# Designing a minibinder against the toxin CcdB

This site on the bacterial toxin CcdB mixes nonpolar side chains, charged groups and exposed backbone across strands, loops and a helix. A binder that covers it must displace water, and pay for each polar group it buries with a new hydrogen bond or a good fit nearby.

Target sequence: MRCNAPRANGRPSLRRTAPSPTSSPHLLTDQFDVYANVGQNKNIPYVVVVQSKIFDAAPRRVVIPLVRKSTQSPTPSRVTPELTVAGHSVILQPLETTSVPLAVLNKPAGTLKDQGQLIIDALEELFTRSFG

Starting binder, 77 residues: MNSFFNFLLSPEEAEASVVTGFAELAAMMIHRLLKNGGRLSRRERLERIREIMKRAPMMRQKALSSIREYERAQRRR

The binder meets the target through an N-terminal loop and two helices. All structures and effects on binding described here are a prediction model's estimates, presumably reasonable but not measured. Each design is made from, and compared with, the current lead, which at first is the starting binder.

## M29L + R32N + E51D

The predicted affinity of M29L + R32N + E51D declines from the current lead. In the starting binder, Met29 of helix 1 rests against target Leu123, Glu124 and Phe127, while binder Arg32 forms a salt bridge with Glu124. Binder Glu51, in helix 2, hardly reaches the target. Short, neutral asparagine cannot keep the salt bridge, a plausible cost, but the mutant has no reliable pose in which to check this.

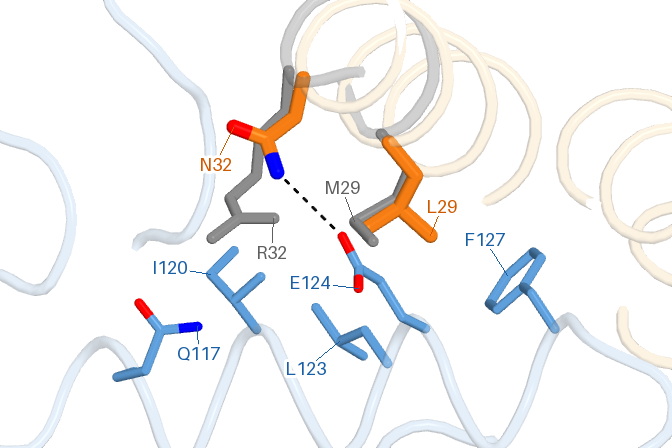
M29L and R32N near target Ile120, Leu123, Glu124 and Phe127, with old side chains gray, new ones orange and target residues blue. Throughout, dashed lines are the polar contacts of just the one model drawn; the text goes by what most predictions agree on, which may be fewer bonds.

## L8Y + R55M

My guess from the prediction is that L8Y + R55M strengthens binding, and it becomes the current lead. Binder Arg55 in helix 2 hydrogen-bonds to the backbone of target Phe127 and also touches Thr128 and Arg129. Met55 keeps only nonpolar contact with Phe127, while binder Arg48 and Glu51 settle against target Thr128. Neither leucine nor tyrosine at loop position 8 holds a steady contact here, so the source of the gain is unclear.

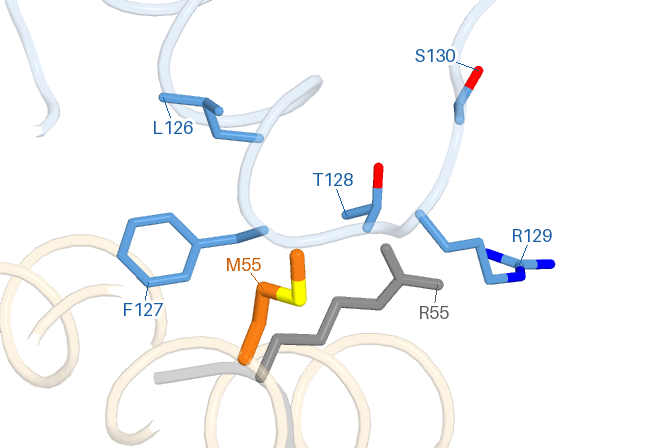
R55M beside target Phe127, Thr128 and Arg129.

## N2Y + T20S

With N2Y + T20S, modelled affinity is compromised. Binder Tyr2 reaches much farther than asparagine, meeting target Ile44, Val67, Pro74, Gln93 and Glu96. In helix 1, however, Ser20 lacks threonine's methyl group and nearly loses target Ser99. That loss may outweigh the new contacts at a presumably flexible chain end.

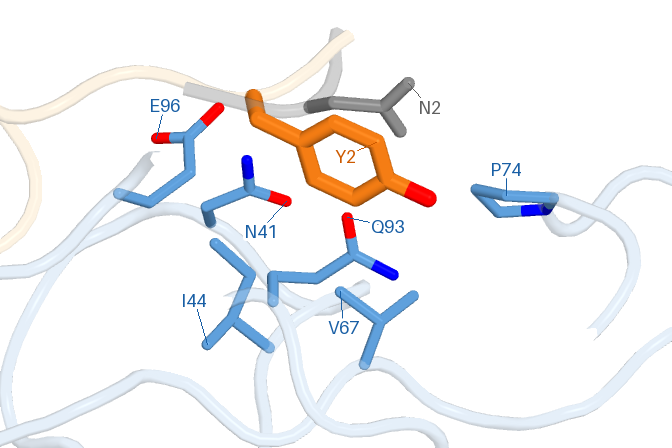
N2Y among target Ile44, Val67, Pro74, Gln93 and Glu96.

## F4A + S17G + E24T

For this binder, F4A + S17G + E24T is predicted to help binding, and all three mutations carry forward. Binder Thr24 gives up glutamate's hydrogen bond to target Ser99, but keeps Val62 and adds Phe55, which binder Met28 now touches too. A small, uncharged side chain plausibly suits this nonpolar patch.

Binder Gly17 keeps its backbone pairing with target Ser99, and both it and Val18 gain backbone hydrogen bonds to target Thr98. Meanwhile, binder Ala4 largely lets go of target Ile44. Helix 1 may sit more snugly, though no single mutation can take the credit.

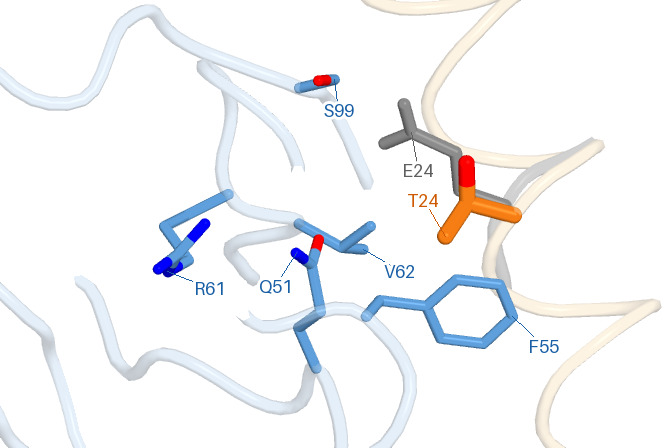
E24T near target Phe55, Val62 and Ser99.

## Y8F + G21N

Computed affinity for Y8F + G21N falls far below the current lead, and the binder cannot be placed with confidence. In the lead, binder Tyr8 now hydrogen-bonds to the backbone of target Val38, and phenylalanine has no hydroxyl to offer. Binder Gly21 grazes target Val62, Thr97, Thr98 and Ser99. A glycine with little contact can still matter, because any side chain there might push the helix away.

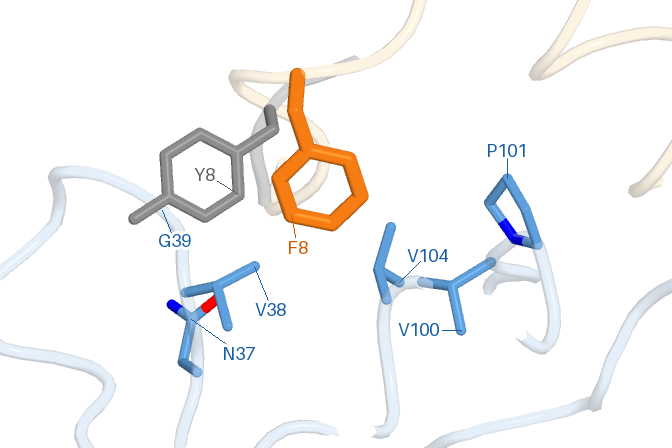
Y8F near target Val38, Val100 and Val104.

## T20I + E51R

T20I + E51R is expected to strengthen binding, and it becomes the current lead. Binder Ile20 keeps threonine's contact with target Ser99 and extends to Arg60. Where binder Glu51 only brushes the target, Arg51 lies against target Thr128 and hydrogen-bonds to its backbone. Arginine is longer and, unlike glutamate, has a side chain that donates hydrogen bonds to carbonyls. Either mutation could supply the gain.

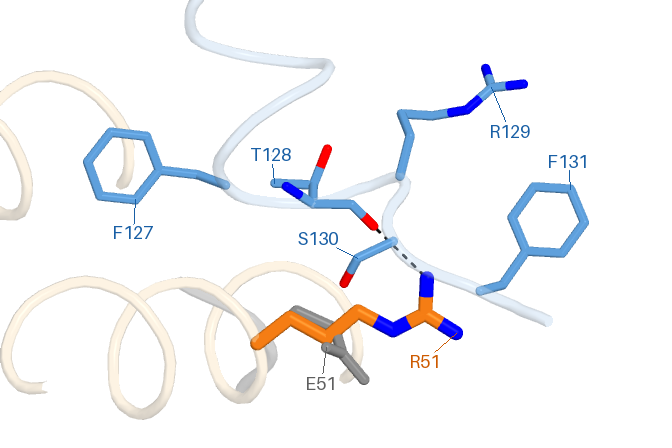
E51R beside target Phe127, Thr128 and Ser130.

## I20H + F22I

Predicted affinity for I20H + F22I is essentially unaltered, so the lead stays. Binder His20 retains target Arg60 and Ser99 and adds a hydrogen bond to the serine. Binder Phe22 covers target Leu95 and Thr97, whereas the smaller Ile22 only skims Thr97. A gain and a loss may cancel, or both may be minor.

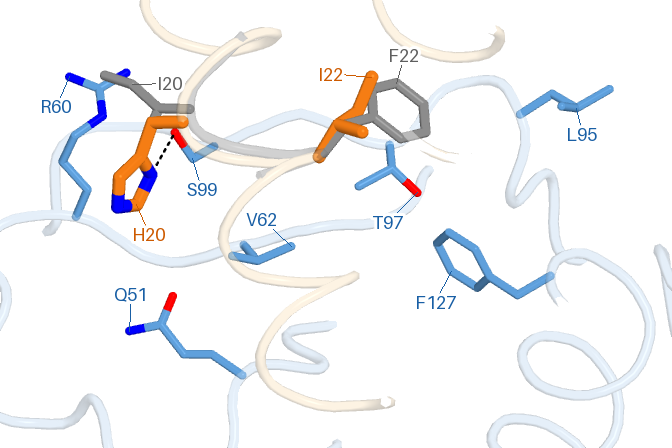
I20H and F22I near target Arg60, Leu95, Thr97 and Ser99.

## F22T + H31I + M59F

F22T + H31I + M59F hinders binding in the model. Binder Ile31 adds target Phe55 to its contact with Ile54, and binder Phe59 adds target Pro94 while keeping Leu95, Leu126 and Phe127. Binder Thr22, though, loses target Leu95 and most of its contact with Thr97. Isoleucine loses the same contacts without an overall penalty, so the cost may lie in threonine's polarity or in the accompanying mutations.

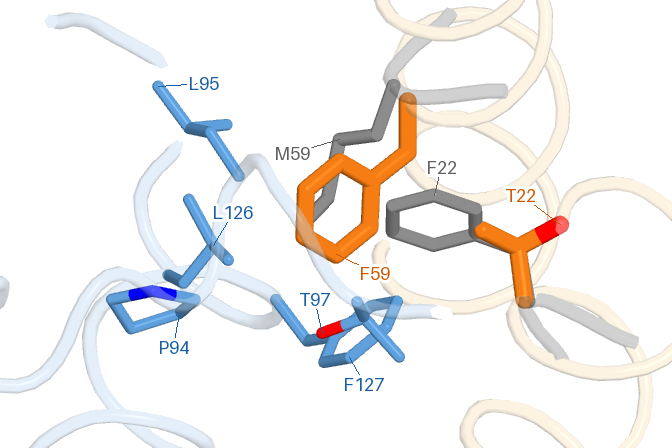
M59F and F22T around target Pro94, Leu95, Thr97 and Phe127.

## L9F + M55N

L9F + M55N improves on the current lead in predicted affinity, and both mutations are kept. Binder Leu9 has no steady partner, but Phe9 reaches target Val100, Pro101 and Val104. Nearby, binder Phe5 gains target Val47, Val63 and Val100, so the loop now lays aromatic rings over a valine-rich surface.

Binder Asn55 keeps methionine's contact with target Phe127, adds Phe131, and hydrogen-bonds to the backbone of Phe127 and Arg129. An amide can both donate and accept hydrogen bonds, which suits exposed backbone. The two mutations' contributions cannot be separated.

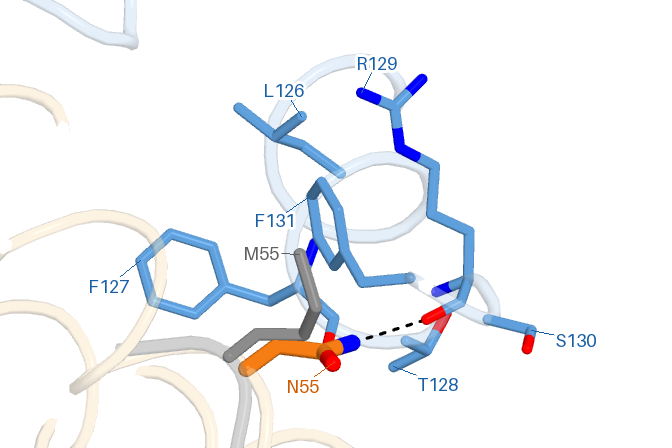
M55N beside target Phe127, Arg129 and Phe131.

## N6A + M53R

My guess from the model is that N6A + M53R leaves binding about unchanged, and it is not adopted. Neither binder position touches the target steadily, before or after mutation. A new backbone hydrogen bond from binder Ser3 to target Glu96 brings no evident benefit.

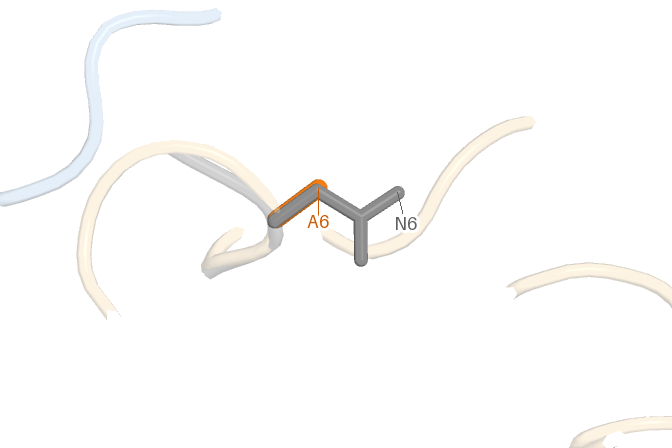
N6A, with no target residue close enough to be drawn.

## F5L + L25N

Modelled affinity for F5L + L25N is severely compromised. Binder Phe5 spans target Val38, Val47, Val63, Thr98, Val100 and Val104, of which Leu5 retains only Thr98. Binder Leu25 fits against target Thr97, Leu123 and Phe127, while Asn25 keeps only Phe127. Both mutations probably sacrifice hydrophobic burial, and asparagine also brings a polar group into oily surroundings.

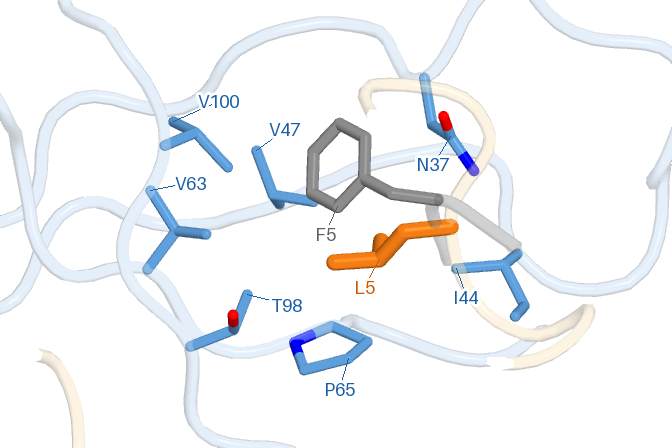
F5L among target Val47, Val63, Thr98 and Val100.

## F22K + R51S

For this binder, F22K + R51S is predicted to hinder binding greatly. Binder Lys22 trades the ring's contacts with target Leu95, Thr97 and Phe127 for hydrogen bonds to the backbone of Leu95 and Thr97. These may not repay the cost of stripping water from a charge. Binder Ser51 scarcely reaches target Thr128, and binder Phe5 loses target Val47 and Val100, so the damage may be shared.

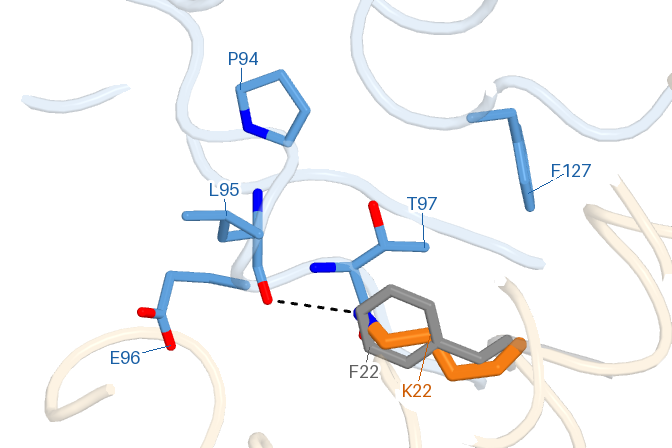
F22K near target Leu95, Thr97 and Phe127.

## A14G + L25F

A14G + L25F brings a steep decline from the current lead in computed affinity. Binder position 14 only grazes target Thr98 either way, although glycine may destabilize helix 1. Binder Phe25 keeps target Leu123 and Phe127 but exchanges Thr97 for Val50, while binder Phe5 loses target Val47, Val63 and Val100. The larger ring may shift the binder enough to unseat its loop.

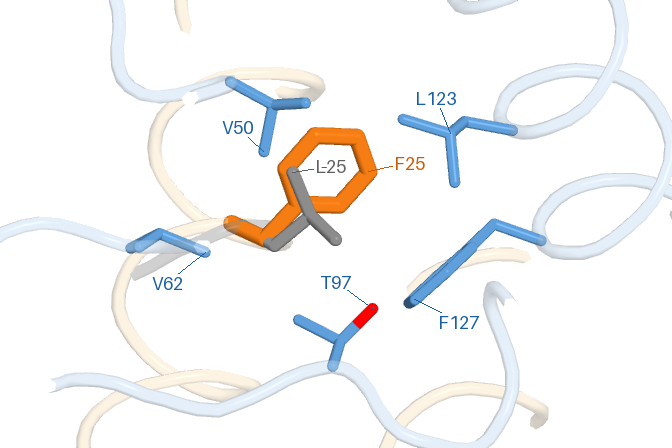
L25F among target Val50, Thr97, Leu123 and Phe127.

## M1K + G21Q + M28L

M1K + G21Q + M28L is expected to weaken binding sharply, and no dependable pose emerges. In the lead, binder Met1 hardly meets target Glu96, while binder Met28 stretches along target Val50, Gln51, Ser52 and Phe55, a surface that branched leucine may follow less well. Replacing binder Gly21 again accompanies an uncertain pose, which suggests, without proving, that there is little room there.

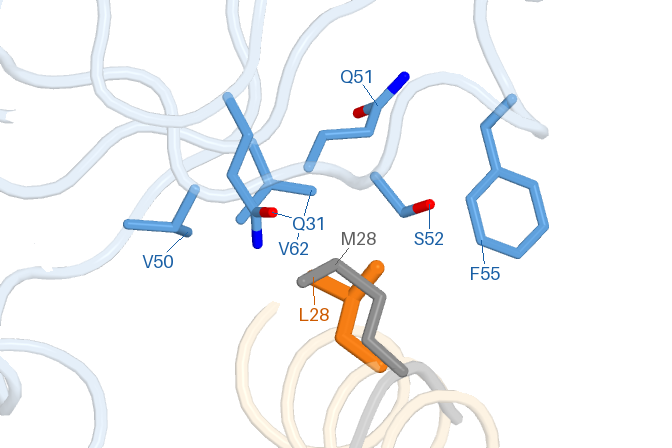
M28L near target Val50, Gln51, Ser52 and Phe55.

## R51T + A63P

With R51T + A63P, predicted affinity is badly compromised. Binder Thr51 still touches target Thr128, and binder Pro63 loses only alanine's faint contact with target Leu95, so these contacts explain little. Proline lacks the backbone NH that a helix needs and may distort helix 2. Consistent with that, binder Ala56 loses target Phe127, and binder Met59 loses target Leu95.

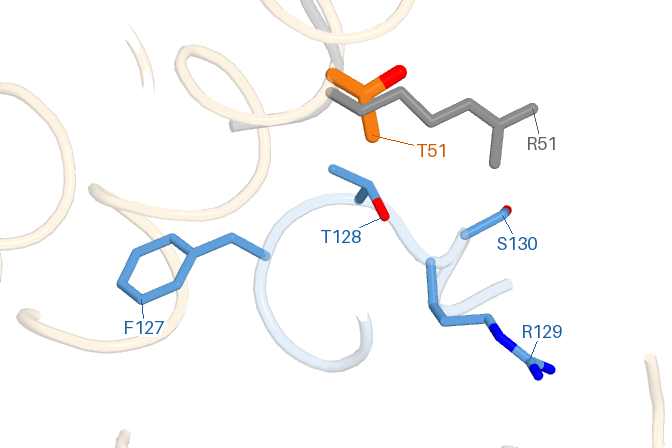
R51T beside target Phe127, Thr128 and Arg129.

## M1R + M29R + I52Y

M1R + M29R + I52Y strongly hinders binding in the model, leaving the pose unresolved. In the lead, binder Met1 is peripheral, Met29 lies against target Leu123 and Glu124, and binder Ile52 meets target Phe127 and Thr128. Arg29 could pair with the glutamate but would put a charge beside the leucine, and Tyr52 might crowd the phenylalanine. Both explanations remain conjecture.

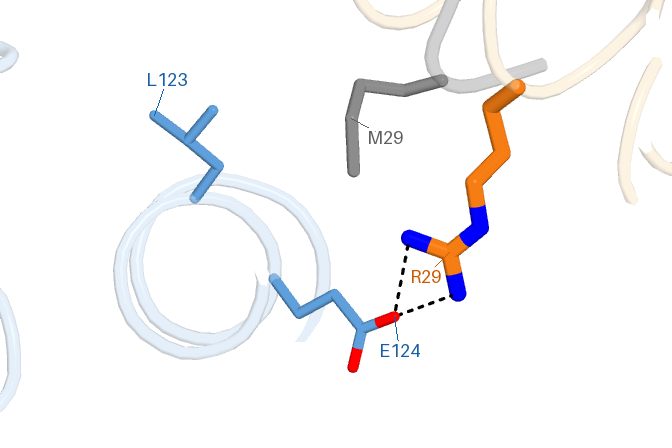
M29R near target Leu123 and Glu124.

## The final design

The best design overall is the lead established by L9F + M55N. It carries F4A + L8Y + L9F + S17G + T20I + E24T + E51R + R55N relative to the starting binder, and it is predicted to bind far better, with a confidently modelled interface.

Final sequence: MNSAFNFYFSPEEAEAGVVIGFATLAAMMIHRLLKNGGRLSRRERLERIRRIMKNAPMMRQKALSSIREYERAQRRR

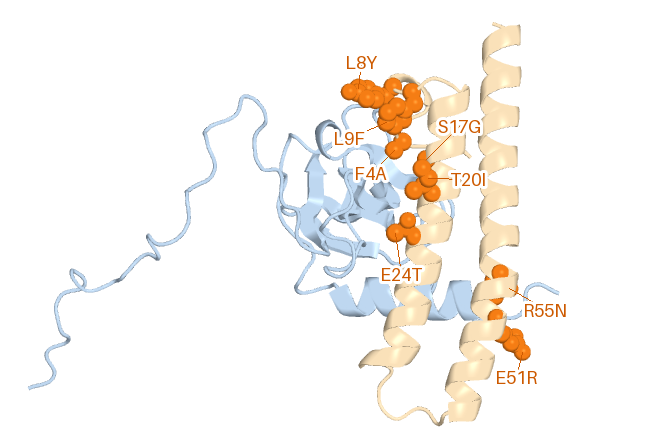
The final complex, with the target pale blue, the binder pale orange and side chains that differ from the start as orange spheres.

## What CcdB wants from a binder

The predictions favor well-fitted nonpolar cover of two target surfaces. The binder loop places aromatic Phe5, Tyr8 and Phe9 over the patch around target Val38, Val100 and Val104. The helices bring Phe22, Leu25, Met29, Ile52 and Met59 to the surface formed by target Leu95, Leu123 and Phe127.

Where helix 1 crosses the target's strands, they favor small residues at binder Gly17, Gly21 and Thr24, with isoleucine or histidine at position 20 and flexible Met28 alongside. Polar side chains fit where they have partners: binder Arg32 with target Glu124, binder Arg51 with target Thr128, and binder Asn55 with the backbone of target Phe127 and Arg129.

Because the mutations come in groups, the warnings are inferences. The predictions argue against enlarging binder Gly21, shrinking Phe5, making position 22 or 25 polar, adding aromatic bulk at 25 or 52, removing the Arg32 salt bridge, and putting proline in helix 2.